# An antibody against a Flavobacterium DUF911 protein

A histidine on the target lies where the first and third heavy-chain loops of an antibody meet, offering both a ring to pack against and a hydrogen-bonding partner. The target is a DUF911 domain-containing protein from Flavobacterium, and the binder is an antibody Fv. All structures here are predicted, and the binding outcomes are computed from them rather than measured.

Target sequence: MQHRGEIIKEAVYKSGFPITELAKRMGKSRRWVYLLFENPTVSIDIVLQIGSILHYDFSTEIETLKPHVLNDTSLSYSKEEAYWKNKYLKLLEEYNELLKKK

Starting design: VH: QVQLVQSGGGVVQPRRSLRLSCAASGFTFSDYLMHWVRQAPGKGLEWVAVIFSEENNKYYADSVKGRFTVSRDNSKNTLYLQMNSLRAEDTSVYYCARGVLIFLGGFWSLIPDSTWGQGTLVTVSS VL: QPVLTQPPSASGSPGQRVTISCSGSSSDIEGLNINWYQQLPGTAPKLLIYSNNNRPSGVPDRFSGSKSGTSASLAISGLQSEDEAVYYCAAYDVFRLLPGVFGGGTKLTVL

The prefixes H: and L: mark the binder's heavy and light chains, and unprefixed residues belong to the target. Numbering runs sequentially along each chain instead of following an antibody scheme. Each variant is made from the best design so far and compared with it.

## 1. H:Asp31 and H:Leu33

In CDR-H1, we change H: aspartate 31 to glutamate and H: leucine 33 to arginine. The aspartate rests on Pro67 and makes a backbone hydrogen bond to His68, which the leucine also touches.

Predicted association is strongly disfavored relative to the starting design, and no reliable pose emerges. A long, charged arginine may be a poor substitute for leucine beside His68, though either mutation could be responsible.

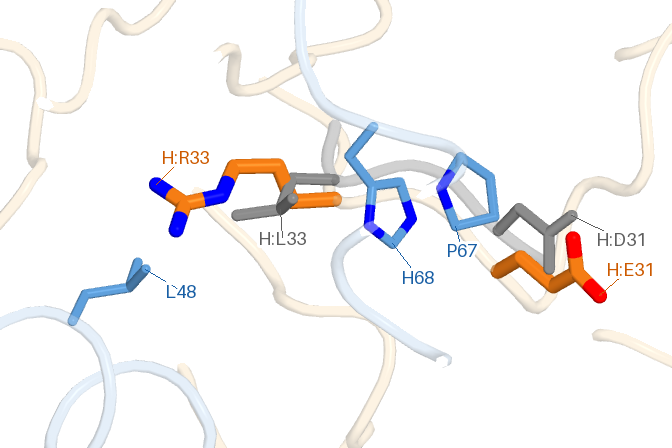
H:Glu31 and H:Arg33 are overlaid on the earlier pose near Leu48, Pro67 and His68, with old side chains gray, new ones orange and target residues blue. Throughout, dashed lines are the polar contacts of just the one model drawn; the text counts only contacts that most of the models share.

## 2. H:Glu55 and H:Gly106

Next come H: glutamate 55 to arginine and H: glycine 106 to serine. The glutamate has no lasting contact, while the glycine's backbone hydrogen-bonds to His55.

Following these mutations, the binder is expected to bind far less tightly. Its placement is uncertain, but the charge reversal may be unfavorable next to H:Glu54, which forms a salt bridge with Arg4.

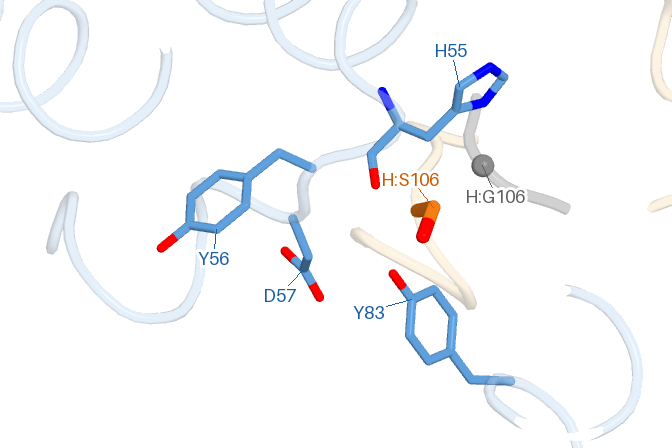
H:Ser106 is overlaid on the earlier pose near His55, Tyr56 and Asp57.

## 3. H:Gly106 and H:Trp108

H: glycine 106 to serine now accompanies H: tryptophan 108 to tyrosine. The tryptophan spans Leu48, Gly51, Asp57, Leu65 and Val69, with a backbone hydrogen bond to Ser52.

All told, this variant is predicted to bind about as strongly, and it is not kept. The serine touches and hydrogen-bonds to His55. The tyrosine retains Leu48 and Gly51 and bonds to the backbone of Tyr56 and Phe58, perhaps offsetting lost packing. Tolerance of the serine here casts suspicion on the arginine in variant 2.

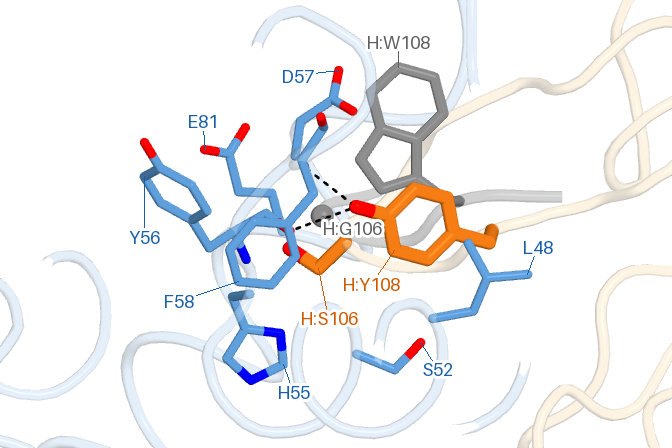
H:Tyr108 and H:Ser106 appear near Leu48, His55, Tyr56 and Phe58, with the old binder overlaid on the new pose.

## 4. H:Leu101 and H:Ile102

In CDR-H3, we change H: leucine 101 to glutamate and H: isoleucine 102 to serine. The leucine touches His68 and Val69 and pairs backbone to backbone with His68 and Leu70. The isoleucine leans on Leu70.

The computed verdict is strongly destabilizing for binding. No dependable pose results, plausibly because charged and polar side chains suit the nonpolar Val69 and Leu70 poorly.

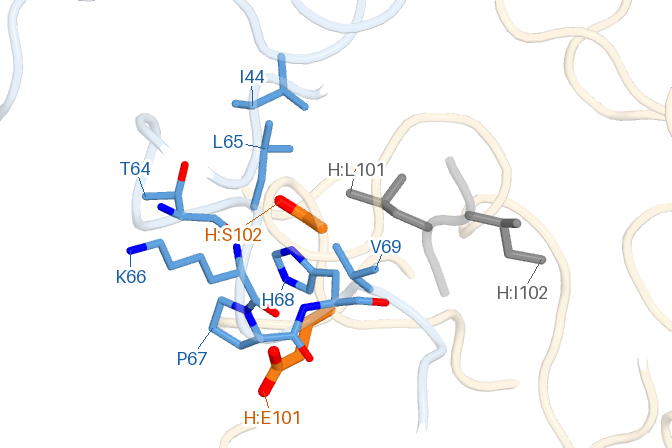
H:Glu101 and H:Ser102 are overlaid on the earlier pose near Leu65, His68 and Val69.

## 5. H:Leu101 and L:Val94

This variant combines H: leucine 101 to phenylalanine with L: valine 94 to alanine. The leucine lies along His68 and Val69, and the valine meets Leu48 and Gln49, its backbone bonding to the latter.

Predicted affinity stands roughly level with that of the best design so far, which stays. In a shifted pose, the phenylalanine reaches Ile44, Leu48, Leu65 and His68, while the alanine only grazes Gln49 and Ser52. Added hydrophobic contact at one position may balance its loss at the other.

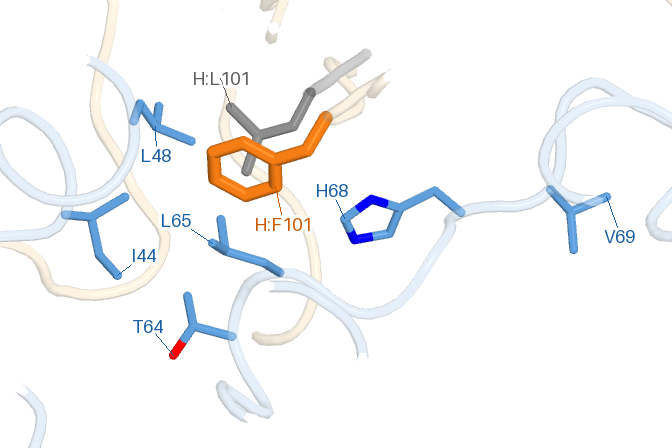
The change to H:Phe101 is shown with Ile44, Leu48, Leu65 and His68.

## 6. H:Glu55

Changing H: glutamate 55 to alanine removes a charge that has no stable partner on the target.

The modelled grip neither tightens nor loosens appreciably, and the mutation is set aside. Alanine makes no lasting contact either. The acid therefore seems dispensable, suggesting that variant 2 does not suffer merely from losing it.

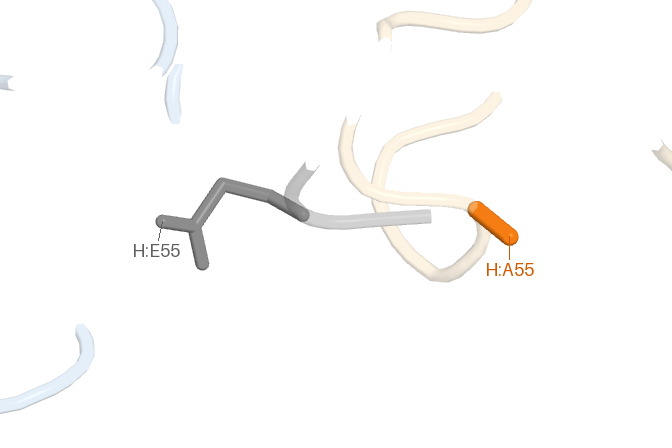
H:Ala55 is shown with the old binder overlaid on the new pose and no target residue close enough to draw.

## 7. H:Gly105 and H:Trp108

We change H: glycine 105 to tyrosine and H: tryptophan 108 to methionine. The glycine brushes His55, and the tryptophan covers the patch around Leu48 and Val69.

Predicted association is about on par with the best design so far, so neither mutation is kept. The pose moves, with methionine against Leu48 and Asp57 and the tyrosine finding no steady partner. H:Leu110 also reaches Leu48, so flexible nonpolar groups may together stand in for the indole ring.

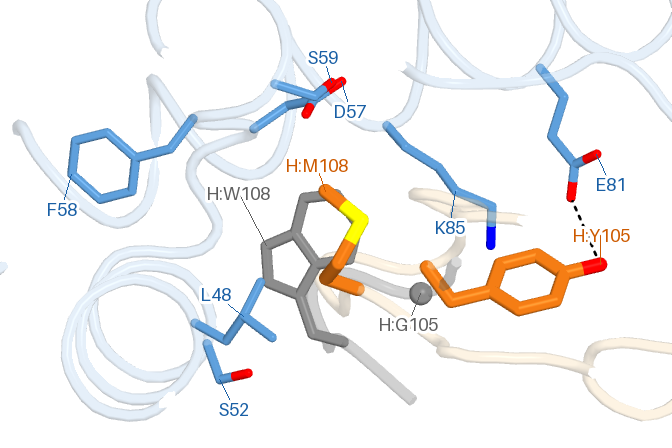
The changes to H:Met108 and H:Tyr105 are shown with Leu48, Ser52, Asp57 and Phe58.

## 8. H:Val100 and L:Tyr50

The mutations are H: valine 100 to proline and, in the framework, L: tyrosine 50 to phenylalanine. Both original residues touch Leu70.

Following this pair, the binder is predicted to bind much less tightly, and it has no trustworthy pose. Proline may distort the backbone just before H:Leu101 pairs with the target, although the missing tyrosine hydroxyl could also matter.

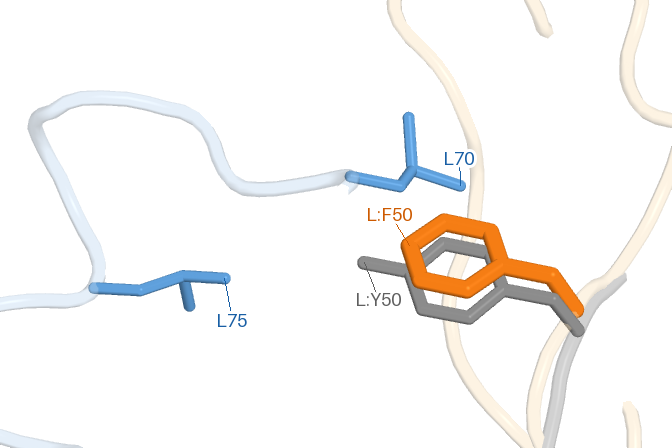
L:Phe50 is overlaid on the earlier pose near Leu70 and Leu75.

## 9. H:Phe52 and H:Phe103

Here we change H: phenylalanine 52 to arginine and H: phenylalanine 103 to tyrosine. The first ring sits on Ile44, and the second lies across His55, Tyr56 and Asp57.

All told, the variant is computed to bind far more weakly and cannot be placed with confidence. Putting a charge against nonpolar Ile44 is a likely cost, but the two mutations are not separated.

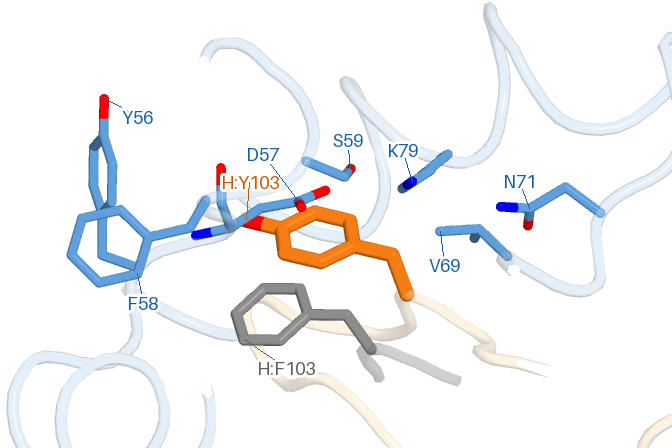
H:Tyr103 is overlaid on the earlier pose near Tyr56, Asp57 and Phe58.

## 10. L:Leu97

In CDR-L3, we change L: leucine 97 to glycine. The leucine has no persistent contact with the target.

The predicted verdict is stabilizing for binding, and this becomes the best design so far. The glycine makes no steady contact either, but the pose shifts. H:Leu33 gains a backbone hydrogen bond to His68, H:Tyr59 trades its bond to Asp45 for one to the Ile44 backbone, and L:Lys46 meets Tyr83. Some packing on Pro67 and His68 is lost. Removing the side chain may let the neighboring loops settle differently.

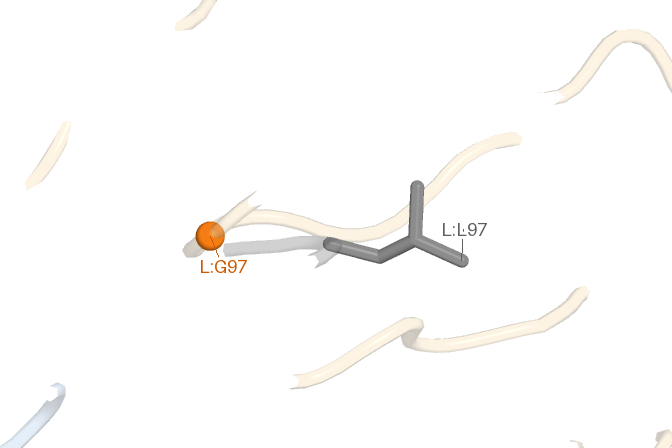
L:Gly97 is shown with the old binder overlaid on the new pose and no target residue within drawing range.

## 11. H:Phe52 and H:Trp108

Next are H: phenylalanine 52 to lysine and H: tryptophan 108 to isoleucine. The phenylalanine now touches Ile44 and His68, and the tryptophan touches Leu48, Asp57 and Val69.

Predicted affinity stands far below that of the best design so far, with no reliable pose. As in variant 9, a cation replaces the ring beside Ile44, which suggests a shared cause. The short, branched isoleucine may also fill the tryptophan's space poorly.

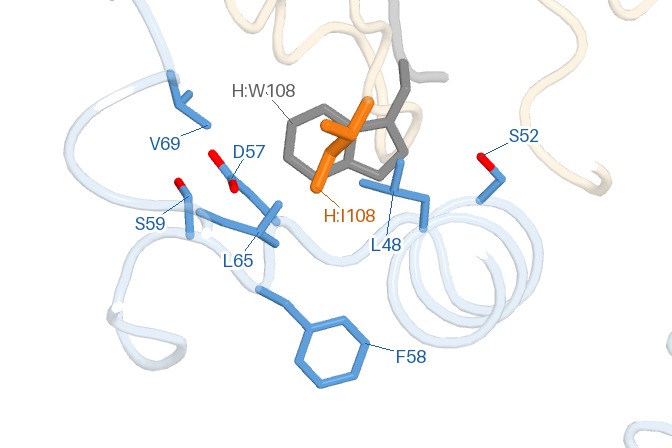
H:Ile108 is overlaid on the earlier pose near Leu48, Asp57, Leu65 and Val69.

## 12. H:Asn56 and H:Phe107

We change H: asparagine 56 to glycine and H: phenylalanine 107 to glycine. The asparagine has no regular partner, while the phenylalanine rests against Ser52 and His55.

The modelled grip tightens, and both mutations are carried forward. H:Gly107 only skims Ser52 and H:Gly106 loses its bond to His55, but L:Val94 gains packing on Leu48. Less bulk may help the loop fit against the target's helix, though either glycine could supply the benefit.

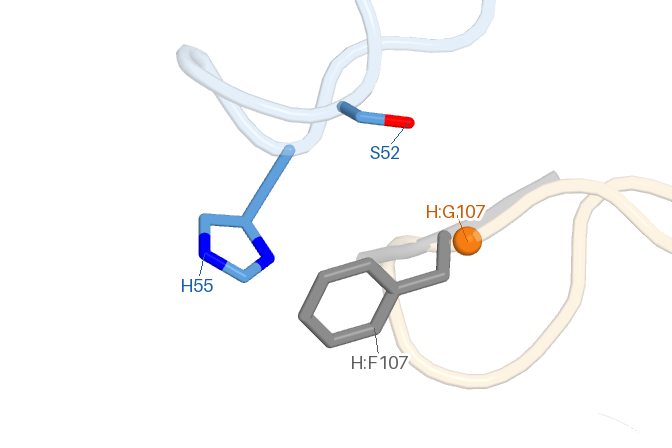
The change to H:Gly107 is shown with Ser52 and His55.

## 13. L:Val94

Changing L: valine 94 to isoleucine adds one carbon to a residue that touches Leu48 and Gln49 and bonds to Gln49 through its backbone.

Predicted association is strongly disfavored relative to the best design so far, yet isoleucine keeps those same contacts. Elsewhere, H:Leu33 loses its packing on His68 and H:Trp108 its bond to the Leu48 backbone, while other contacts form. Crowding is possible, but the contacts do not explain so large a drop.

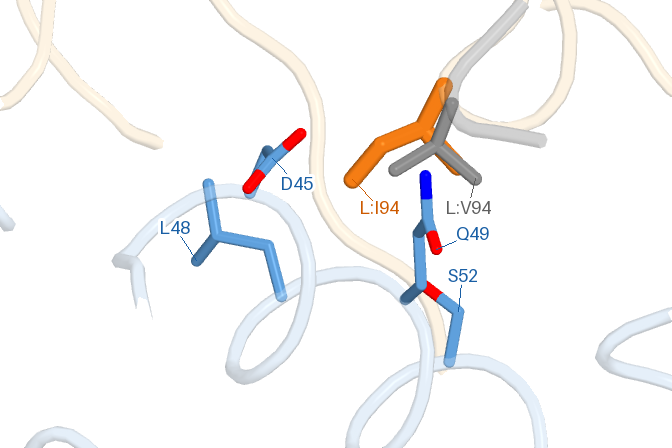
The change to L:Ile94 is shown with Asp45, Leu48, Gln49 and Ser52.

## 14. H:Leu101 and H:Gly107

This variant changes H: leucine 101 to methionine and returns H: glycine 107 to phenylalanine. The leucine touches Val69 and pairs with the backbone of His68 and Leu70, while the glycine grazes Ser52.

Following these mutations, the binder is expected to bind less tightly. Methionine meets Leu48 without the backbone pairing, the phenylalanine finds no stable contact, and L:Ser57 loses contacts with Leu75 and Ser76. Both the lost backbone bonds and the restored bulk may contribute.

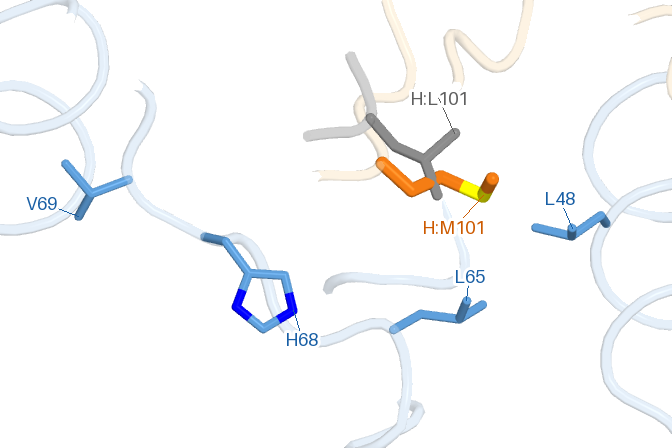
The change to H:Met101 is shown with Leu48, Leu65, His68 and Val69.

## 15. H:Ser109 and L:Asn33

We change H: serine 109 to aspartate and L: asparagine 33 to tyrosine. Neither original residue touches the target consistently.

All told, the variant is predicted to bind more strongly and becomes the best design so far. The new side chains also lack steady contacts, but the pose shifts, bringing H:Asn57 onto Ile44 and giving H:Gly106 a backbone hydrogen bond to Ser52. The effect seems indirect, perhaps through loop shape, and cannot be assigned to either mutation alone.

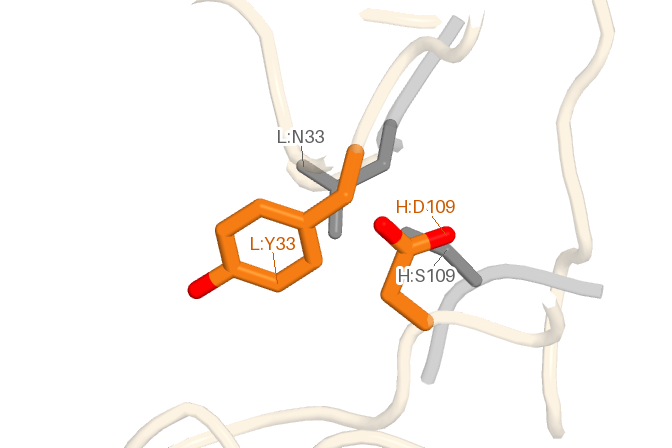
The changes to H:Asp109 and L:Tyr33 are shown, with no target residue near enough to draw.

## 16. H:Leu101 and H:Gly105

The mutations are H: leucine 101 to aspartate and H: glycine 105 to serine. The leucine now touches Leu48 and Val69 alongside its backbone pairing, and the glycine's backbone bonds to His55.

The computed verdict is severely destabilizing for binding, with no dependable pose. This echoes variant 4 and suggests a penalty for burying an acid among nonpolar residues, though the serine may add to it.

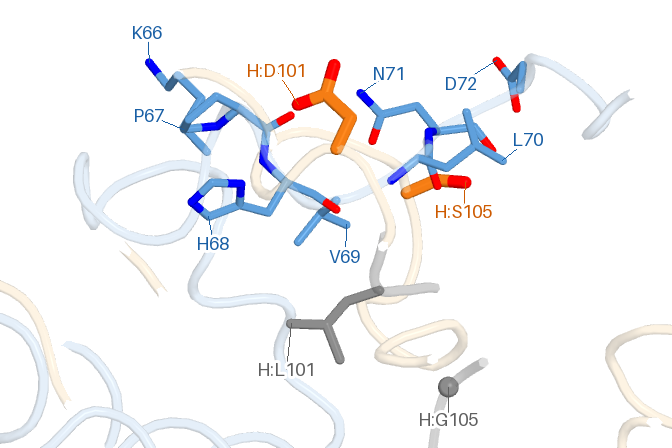
H:Asp101 and H:Ser105 are overlaid on the earlier pose near His68, Val69 and Leu70.

## 17. H:Gly107

We change only H: glycine 107 to tyrosine. The glycine makes glancing contact with Ser52.

Predicted affinity stands below that of the best design so far. The tyrosine lies against Ser52 and His55, but H:Gly106 loses its backbone bond to Ser52. Together with variants 12 and 14, this suggests that an aromatic ring here hinders the loop's fit even when it adds contact.

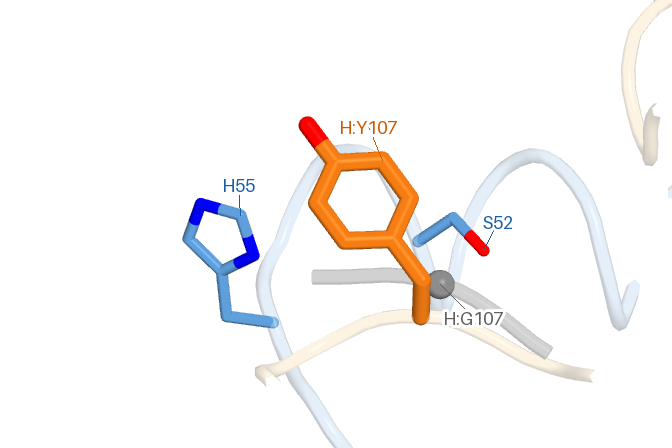
H:Tyr107 appears near Ser52 and His55, with the old binder overlaid on the new pose.

## 18. H:Trp108 and L:Ser57

We change H: tryptophan 108 to arginine and L: serine 57 to histidine. The tryptophan touches Leu48 and Val69 and bonds to the Leu48 backbone. The serine rests on Ser76 and pairs backbone to backbone with Leu75 and Tyr77.

The modelled grip loosens greatly, and no convincing pose remains. Arginine probably suits the nonpolar patch poorly, although histidine could also disturb the light chain's backbone pairing.

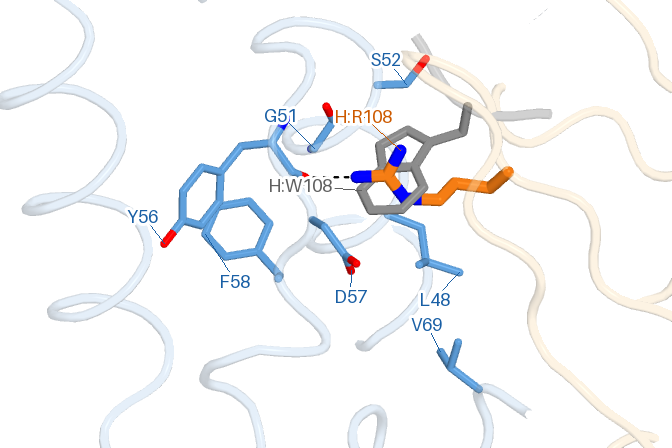
The change to H:Arg108 is shown with Leu48, Gly51, Asp57 and Val69.

## What this target wants from a binder

The overall best is variant 15, predicted to bind far better than the start. It carries L: leucine 97 to glycine, H: asparagine 56 to glycine, H: phenylalanine 107 to glycine, H: serine 109 to aspartate and L: asparagine 33 to tyrosine.

Final design: VH: QVQLVQSGGGVVQPRRSLRLSCAASGFTFSDYLMHWVRQAPGKGLEWVAVIFSEEGNKYYADSVKGRFTVSRDNSKNTLYLQMNSLRAEDTSVYYCARGVLIFLGGGWDLIPDSTWGQGTLVTVSS VL: QPVLTQPPSASGSPGQRVTISCSGSSSDIEGLYINWYQQLPGTAPKLLIYSNNNRPSGVPDRFSGSKSGTSASLAISGLQSEDEAVYYCAAYDVFRGLPGVFGGGTKLTVL

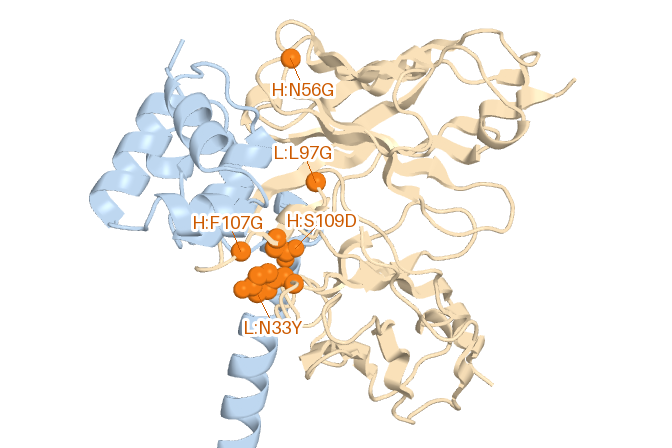
The whole final complex shows the target in pale blue and the binder in pale orange, with side chains that differ from the start as orange spheres.

The predictions favor a nonpolar core, with H:Phe52 on Ile44 and His68, H:Leu33 on His68, H:Leu101 and H:Trp108 on Leu48 and Val69, and H:Val100 and H:Ile102 on Leu70. H:Phe103 covers His55 through Asp57, while L:Val94 and L:Phe95 meet the helix around Gln49. In paired mutations, phenylalanine is tolerated at H:101, and tyrosine or methionine at H:108.

Around this core, they favor the salt bridge from H:Glu54 to Arg4 and backbone pairing, of H:Leu101 with His68 and Leu70 and of L:Ser57 with Leu75 and Tyr77. The predicted gains come with residues that scarcely touch the target, including glycines at L:97 and H:107, apparently by improving how the loops sit.

The predictions argue against isoleucine at L:94 and an aromatic ring at H:107. With less certainty, because these mutations come in pairs, they also argue against proline at H:100, acids at H:101, and positive charges at H:33, H:52, H:55 and H:108.